# Editing a minibinder against ribosomal protein uL24

The surface covered here on uL24, a large ribosomal subunit protein from the Bacteroidota/Chlorobiota group, consists mostly of loops, edged by strands. It mixes nonpolar side chains with polar and charged ones. A 78-residue minibinder lies across it, using two helices and their connecting loop.

Target sequence: MKLKIKKNDTVVVIAGNDKGKTGRVLEVIPDKMRILVEGINIRVKATRPNPNNQQGGLVHKEMPVHYSNVMLMDADKNPSRVGIRLSNKLDSKGKAIKVRYTKSNDKEI

Starting binder: DEEFRRIRRRELEIARDAAEFMVEEGLSVEVLENFRETKRERIRSLNLSEERKEIIIREVDKILDEGVAKLRAQEAAQ

Computed backbone of the complex, before any changes:
């Protein structure tokens, strides 16, 4: 099954401690079916002093979430299923290029 | 005419799919009502007579009302 969520999509969290929060997808980890979402699943790590950060301190880092725990947001900020359809455009081999769209407003993303 | 029937059919299909999705995922009534408002605004912006817009809105509202009833039944069972 191909992942339908891509980097820079806006998603909403539908399960867990961050339920209801939204964020932009920073990275997709397809082999684990996980994504990093800006501001979501934050873990605080203490850092030791080093040449690049002489004071050290607490660092906030997004941890991966399973993509089944999020939904894509459409342009009207409604949660939506993502569909795949053929576009009018052709690739170099003459095949129609597949595009993603949000089913809630029938809009290509 | 044929264009109106195509537009109407598409808007009803979108509403039906969205309501089904929201019920399946157990989303709140508030989420569905926000969708209803954006859908109404979209329909009001179409290049159609006010009578035709009202027809589509009424039919969409009927679909969404059924979705709201299902979501409320789910919330009451929790």

All structures and binding outcomes here are computational estimates, and none has been measured. Each candidate carries edits to the binder and is compared with the baseline, the best design up to that point.

## Along the first helix

Problem: The binder's Phe21 rests against the target's Met71, Pro79, Ser80 and Arg81. What does F21H do?

Solution: The modelled interaction gets much weaker, and the starting design remains the baseline. The model cannot place this candidate reliably. Histidine keeps a ring but is more polar, which probably suits the methionine and proline poorly.

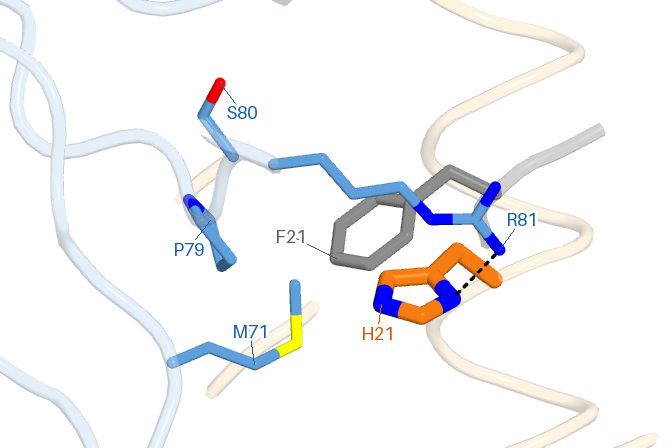
F21H beside the target's Met71, Pro79, Ser80 and Arg81, with the old side chain gray, the new one orange and target residues blue. Only one of the repeated predictions is pictured each time, with dashes for its possible hydrogen bonds; the text goes by what most predictions agree on, which may be fewer bonds.

Problem: The binder's Ile14 contacts the target's Ser104 and Asp106, Glu20 grazes target Arg81, and Phe35 lies against target Asn78 and Ser104. How do I14L, E20G and F35N fare together?

Solution: Predicted affinity decreases sharply, and no dependable pose emerges. Glycine may loosen the helix and asparagine gives up a broad ring, but their effects cannot be separated.

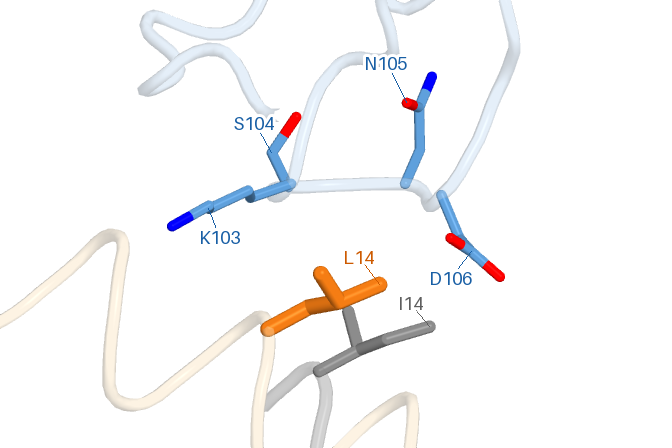
I14L near the target's Lys103, Ser104, Asn105 and Asp106.

Problem: On the binder, Arg10 brushes the target's Asp106, Asp17 forms a salt bridge with target Arg81, and Glu25 touches target Met71. What follows from R10I, D17N and E25V?

Solution: This candidate is far less likely to bind, by the model, and its placement is uncertain. Each edit removes a charge, so lost electrostatic pairing is one possible cause.

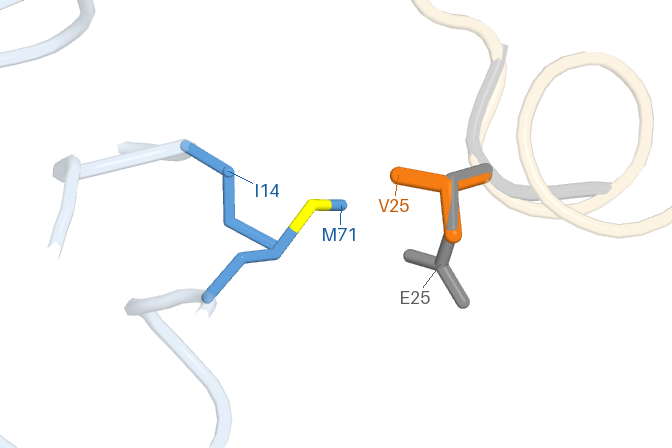
E25V, laid onto the baseline's pose, with the target's Ile14 and Met71.

Problem: Consider I14A, D17E and M22A. The binder's Ile14 meets the target's Ser104 and Asp106, Asp17 pairs with target Arg81, and Met22 just reaches target Pro79. How does the complex respond?

Solution: The set is predicted to destabilize the complex greatly, leaving no trustworthy pose. The alanines remove nonpolar bulk, which may matter more than lengthening the acid.

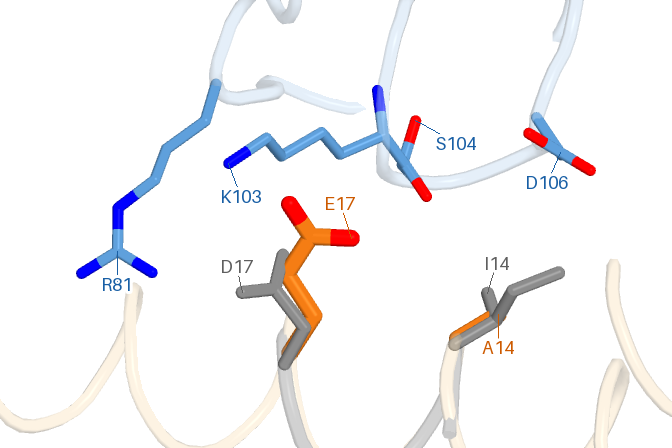
I14A and D17E, laid onto the baseline's pose, near the target's Arg81, Lys103, Ser104 and Asp106.

## Around the target's Asn78 to Arg81

Problem: The binder's Phe35, on the second helix, lies against the target's Asn78 and Ser104. What happens with F35E alone?

Solution: Predicted affinity falls steeply, and the model finds no convincing arrangement. Although both target residues are polar, they seem to prefer a flat, nonpolar cover to a charge that is costly to strip of water.

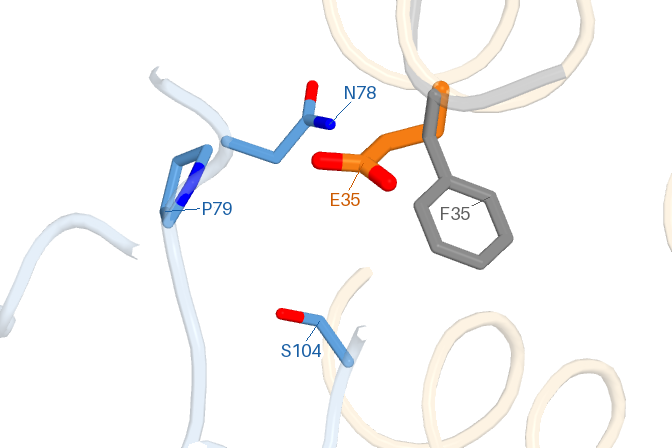
F35E, laid onto the baseline's pose, with the target's Asn78, Pro79 and Ser104.

Problem: The binder's Phe21 covers the target's Met71 and Pro79 to Arg81, Glu24 forms a salt bridge with target Arg81, and Leu27 touches target Met71 and Pro79. What do F21H, E24Q and L27M do?

Solution: By the model, binding becomes far less likely, with no reliable pose. F21H does this by itself, so little can be learned about its companions.

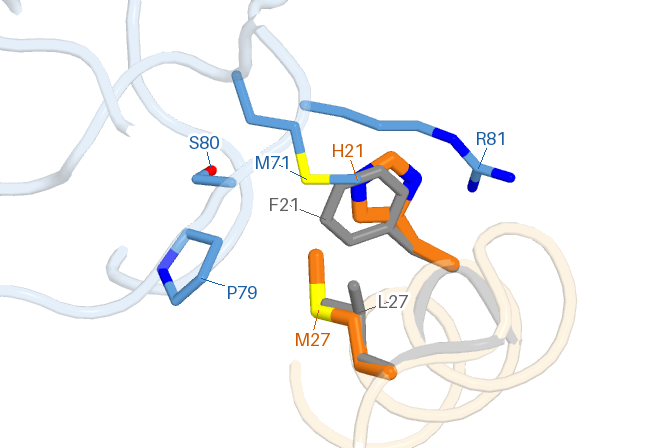
F21H and L27M, laid onto the baseline's pose, with the target's Met71, Pro79, Ser80 and Arg81.

Problem: The binder's Asp17 and Glu24 both pair with the target's Arg81, while Phe35 meets target Asn78 and Ser104. What is the effect of D17E, E24M and F35R?

Solution: The modelled interaction weakens greatly, and the binder's position is unresolved. Removing an acidic partner of target Arg81 and swapping the ring for a charge could both contribute.

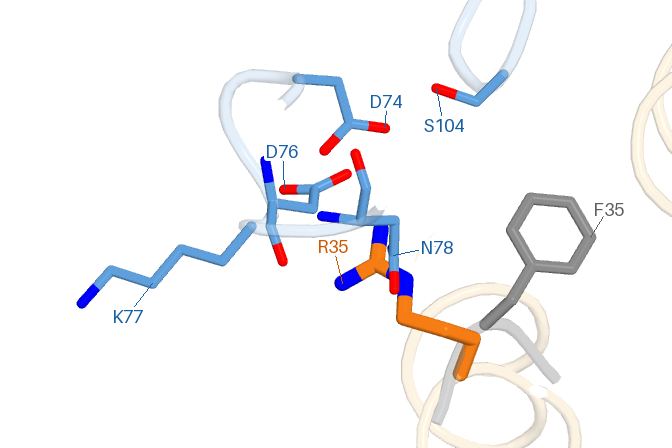
F35R, laid onto the baseline's pose, near the target's Asp74, Asp76, Lys77, Asn78 and Ser104.

Problem: The binder's Met22, on the first helix, makes only glancing contact with the target's Pro79. What does M22Y do?

Solution: Predicted affinity increases, and this candidate becomes the baseline. Tyr22 sits against target Pro79 and hydrogen-bonds to its backbone. Elsewhere, binder Phe21 loses its contact with that proline, and binder Phe35 gains a backbone hydrogen bond to target Asn78. Tyrosine probably helps by offering both a ring for the proline and a hydroxyl for the exposed backbone.

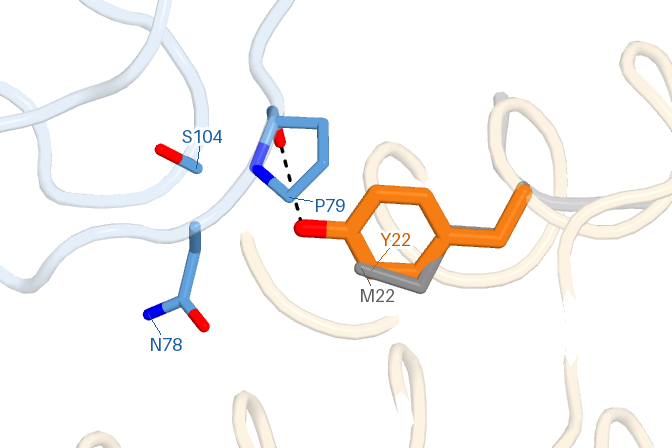
M22Y with the target's Asn78, Pro79 and Ser104.

Problem: The binder's Phe35 now has that backbone hydrogen bond as well as its contacts with the target's Asn78 and Ser104. How does F35I compare?

Solution: The edit is predicted to destabilize the complex severely, and no credible pose results. Hydrophobicity alone appears insufficient, perhaps because branched isoleucine cannot reproduce the ring's shape.

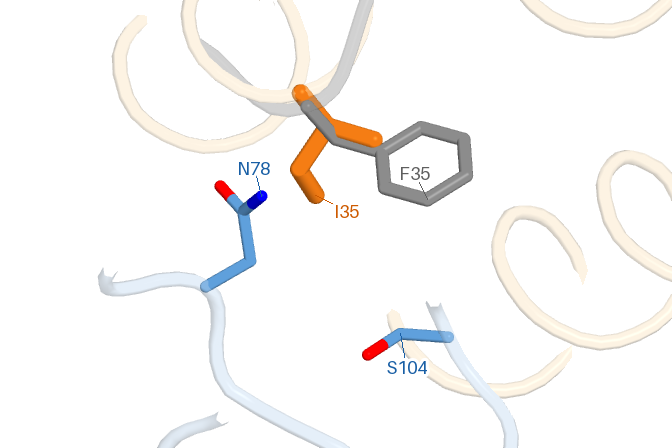
F35I, laid onto the baseline's pose, with the target's Asn78 and Ser104.

Problem: F35Y adds a hydroxyl to the same binder ring, which touches the target's Asn78 and Ser104. Which way does the prediction move?

Solution: The modelled interaction gets weaker. Tyr35 still touches both residues and hydrogen-bonds to the backbone of target Ser104, but the backbone bond to target Asn78 disappears. Accommodating the hydroxyl may cost more than it returns.

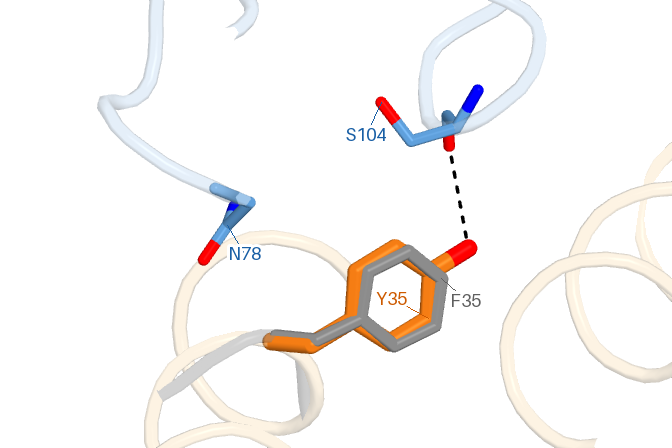
F35Y with the target's Asn78 and Ser104.

## The helices and their connecting loop

Problem: The binder's Ala18 has no lasting target contact, Phe21 meets the target's Met71, Ser80 and Arg81, and Thr38 touches target Asp76 and hydrogen-bonds to target Asn78. What do A18S, F21L and T38S do?

Solution: The candidate is more likely to bind, by the model, and all three edits join Tyr22 in the baseline. Ser18 grazes target Ser104, while Leu21 and Ser38 keep their predecessors' contacts. Binder Leu27 shifts from target Met71 to target Ile14. Leucine seems to supply enough nonpolar surface at position 21, though no single edit can be credited.

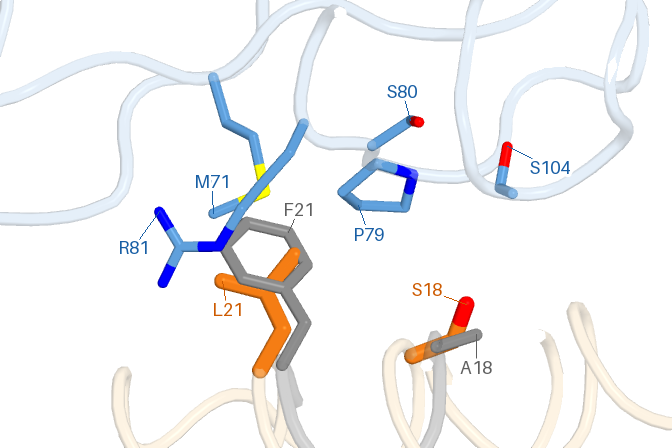
F21L and A18S with the target's Met71, Pro79, Ser80, Arg81 and Ser104.

Problem: In this baseline, binder Arg10 forms a salt bridge with the target's Asp106, Leu21 contacts target Met71, Ser80 and Arg81, and Gly26 makes a backbone hydrogen bond to target Lys19. What comes of R10A, L21G and G26L?

Solution: Predicted affinity decreases. Ala10 has no persistent contact, Gly21 only skims target Arg81, and Leu26 merely brushes target Lys19. Binder Glu25 also leaves target Met71, while binder Asp17 regains a salt bridge with target Arg81. That gain apparently cannot offset the combined losses.

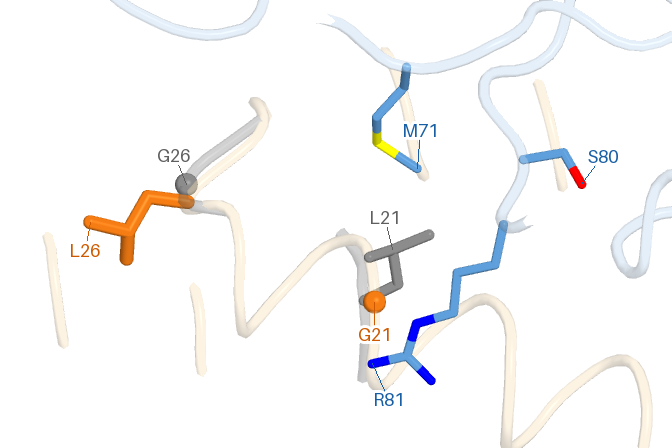
L21G and G26L with the target's Met71, Ser80 and Arg81.

Problem: The binder's Glu25 leans on the target's Ile14 and Met71. What does reversing its charge with E25K do?

Solution: The modelled interaction is about as strong as before, and the baseline keeps Glu25. Lys25 touches target Ile14 but not Met71. These nonpolar neighbours probably respond more to the side chain's carbon stem than to its charge.

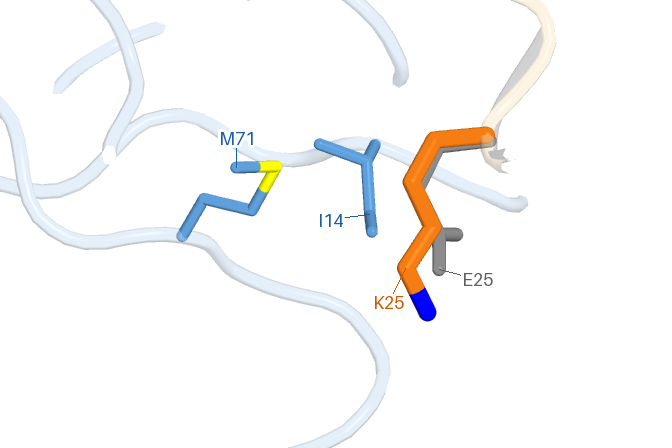
E25K with the target's Ile14 and Met71.

## Facing the target's Asn78, Arg81 and Ser104

Problem: Binder Gly26 hydrogen-bonds through its backbone to the target's Lys19, Asn34 grazes target Asn78, and Phe35 lies against target Asn78 and Ser104, with a backbone bond to the former. How do G26N, N34S and F35M fare?

Solution: Together they are predicted to destabilize the complex strongly, and the model settles on no reliable pose. Losing the ring fits the earlier pattern, but replacing the loop's flexible glycine may also matter.

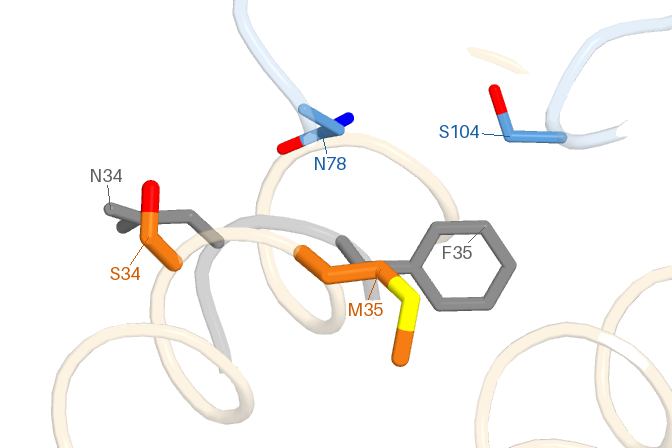
F35M and N34S with the target's Asn78 and Ser104.

Problem: The binder's Asp17 has no steady target contact in the current baseline. What does D17E do alone?

Solution: Predicted affinity is essentially unchanged, so Asp17 stays. Glu17 also finds no lasting partner, which suggests that either acid will serve in this pose.

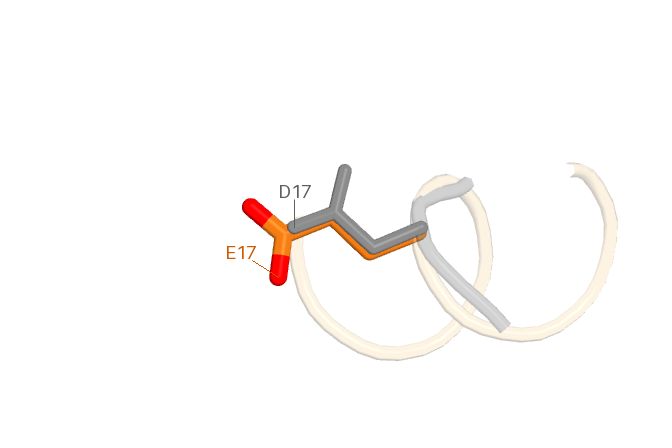
D17E, with no target residue close enough to be drawn.

Problem: Binder Phe35 still contacts the target's Asn78 and Ser104 and makes its backbone bond to Asn78. How does F35Y behave on this baseline?

Solution: Again the candidate is less likely to bind, by the model. This time Tyr35 retains all those interactions, so the contacts do not explain the decline. They do suggest that the earlier loss of the backbone bond is not the whole explanation.

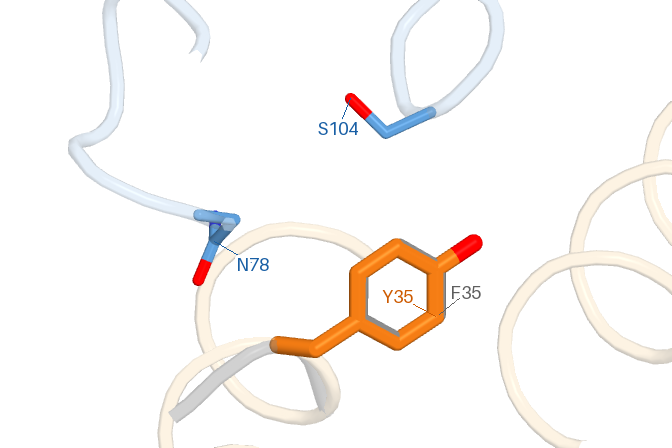
F35Y beside the target's Asn78 and Ser104.

Problem: F35V puts a small, branched side chain where the binder's ring meets the target's Asn78 and Ser104. What is the result?

Solution: The modelled interaction gets weaker. Val35 touches target Asn78 but loses the backbone bond and target Ser104, probably for lack of reach. Binder Ile14 gains contact with target Asp106, and binder Asp17 pairs with target Arg81 and touches target Lys103. These contacts may cushion the loss, which is milder than with isoleucine on the earlier baseline.

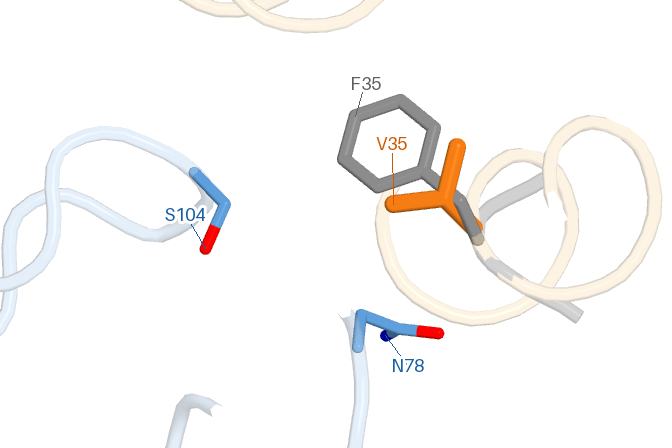
F35V with the target's Asn78 and Ser104.

## The whole interface

The best design carries A18S, F21L, M22Y and T38S. Its predicted affinity is far higher than the starting binder's, and its interface is modelled with confidence.

Final binder: DEEFRRIRRRELEIARDSAELYVEEGLSVEVLENFRESKRERIRSLNLSEERKEIIIREVDKILDEGVAKLRAQEAAQ

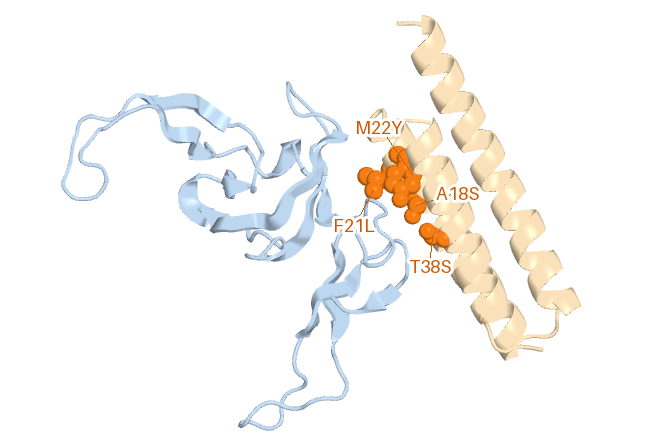
The final complex, with the target pale blue, the binder pale orange and side chains that differ from the start as orange spheres.

The predictions favor phenylalanine at binder position 35, against the target's Asn78 and Ser104, and tyrosine at 22, against the ring and backbone of target Pro79. At binder position 21 they favor a sizeable nonpolar side chain, leucine or phenylalanine, over target Met71, Ser80 and Arg81.

The supporting contacts are less well tested individually. Binder Arg10 and Glu24 supply opposite charges for target Asp106 and Arg81. Nonpolar binder residues add cover, with Ile14 on target Ser104, Leu27 on target Ile14 and Pro79, and Val31 on target Pro79. Hydrogen bonds link binder Gly26 to target Lys19, binder Ser38 to target Asn78, and binder Arg42 to the backbone of target Asn105.

There is room for either acid at binder position 17, and for glutamate or lysine at 25. The predictions argue against histidine at 21, against removing several contacting side chains at once, and most consistently against replacing Phe35, even with tyrosine.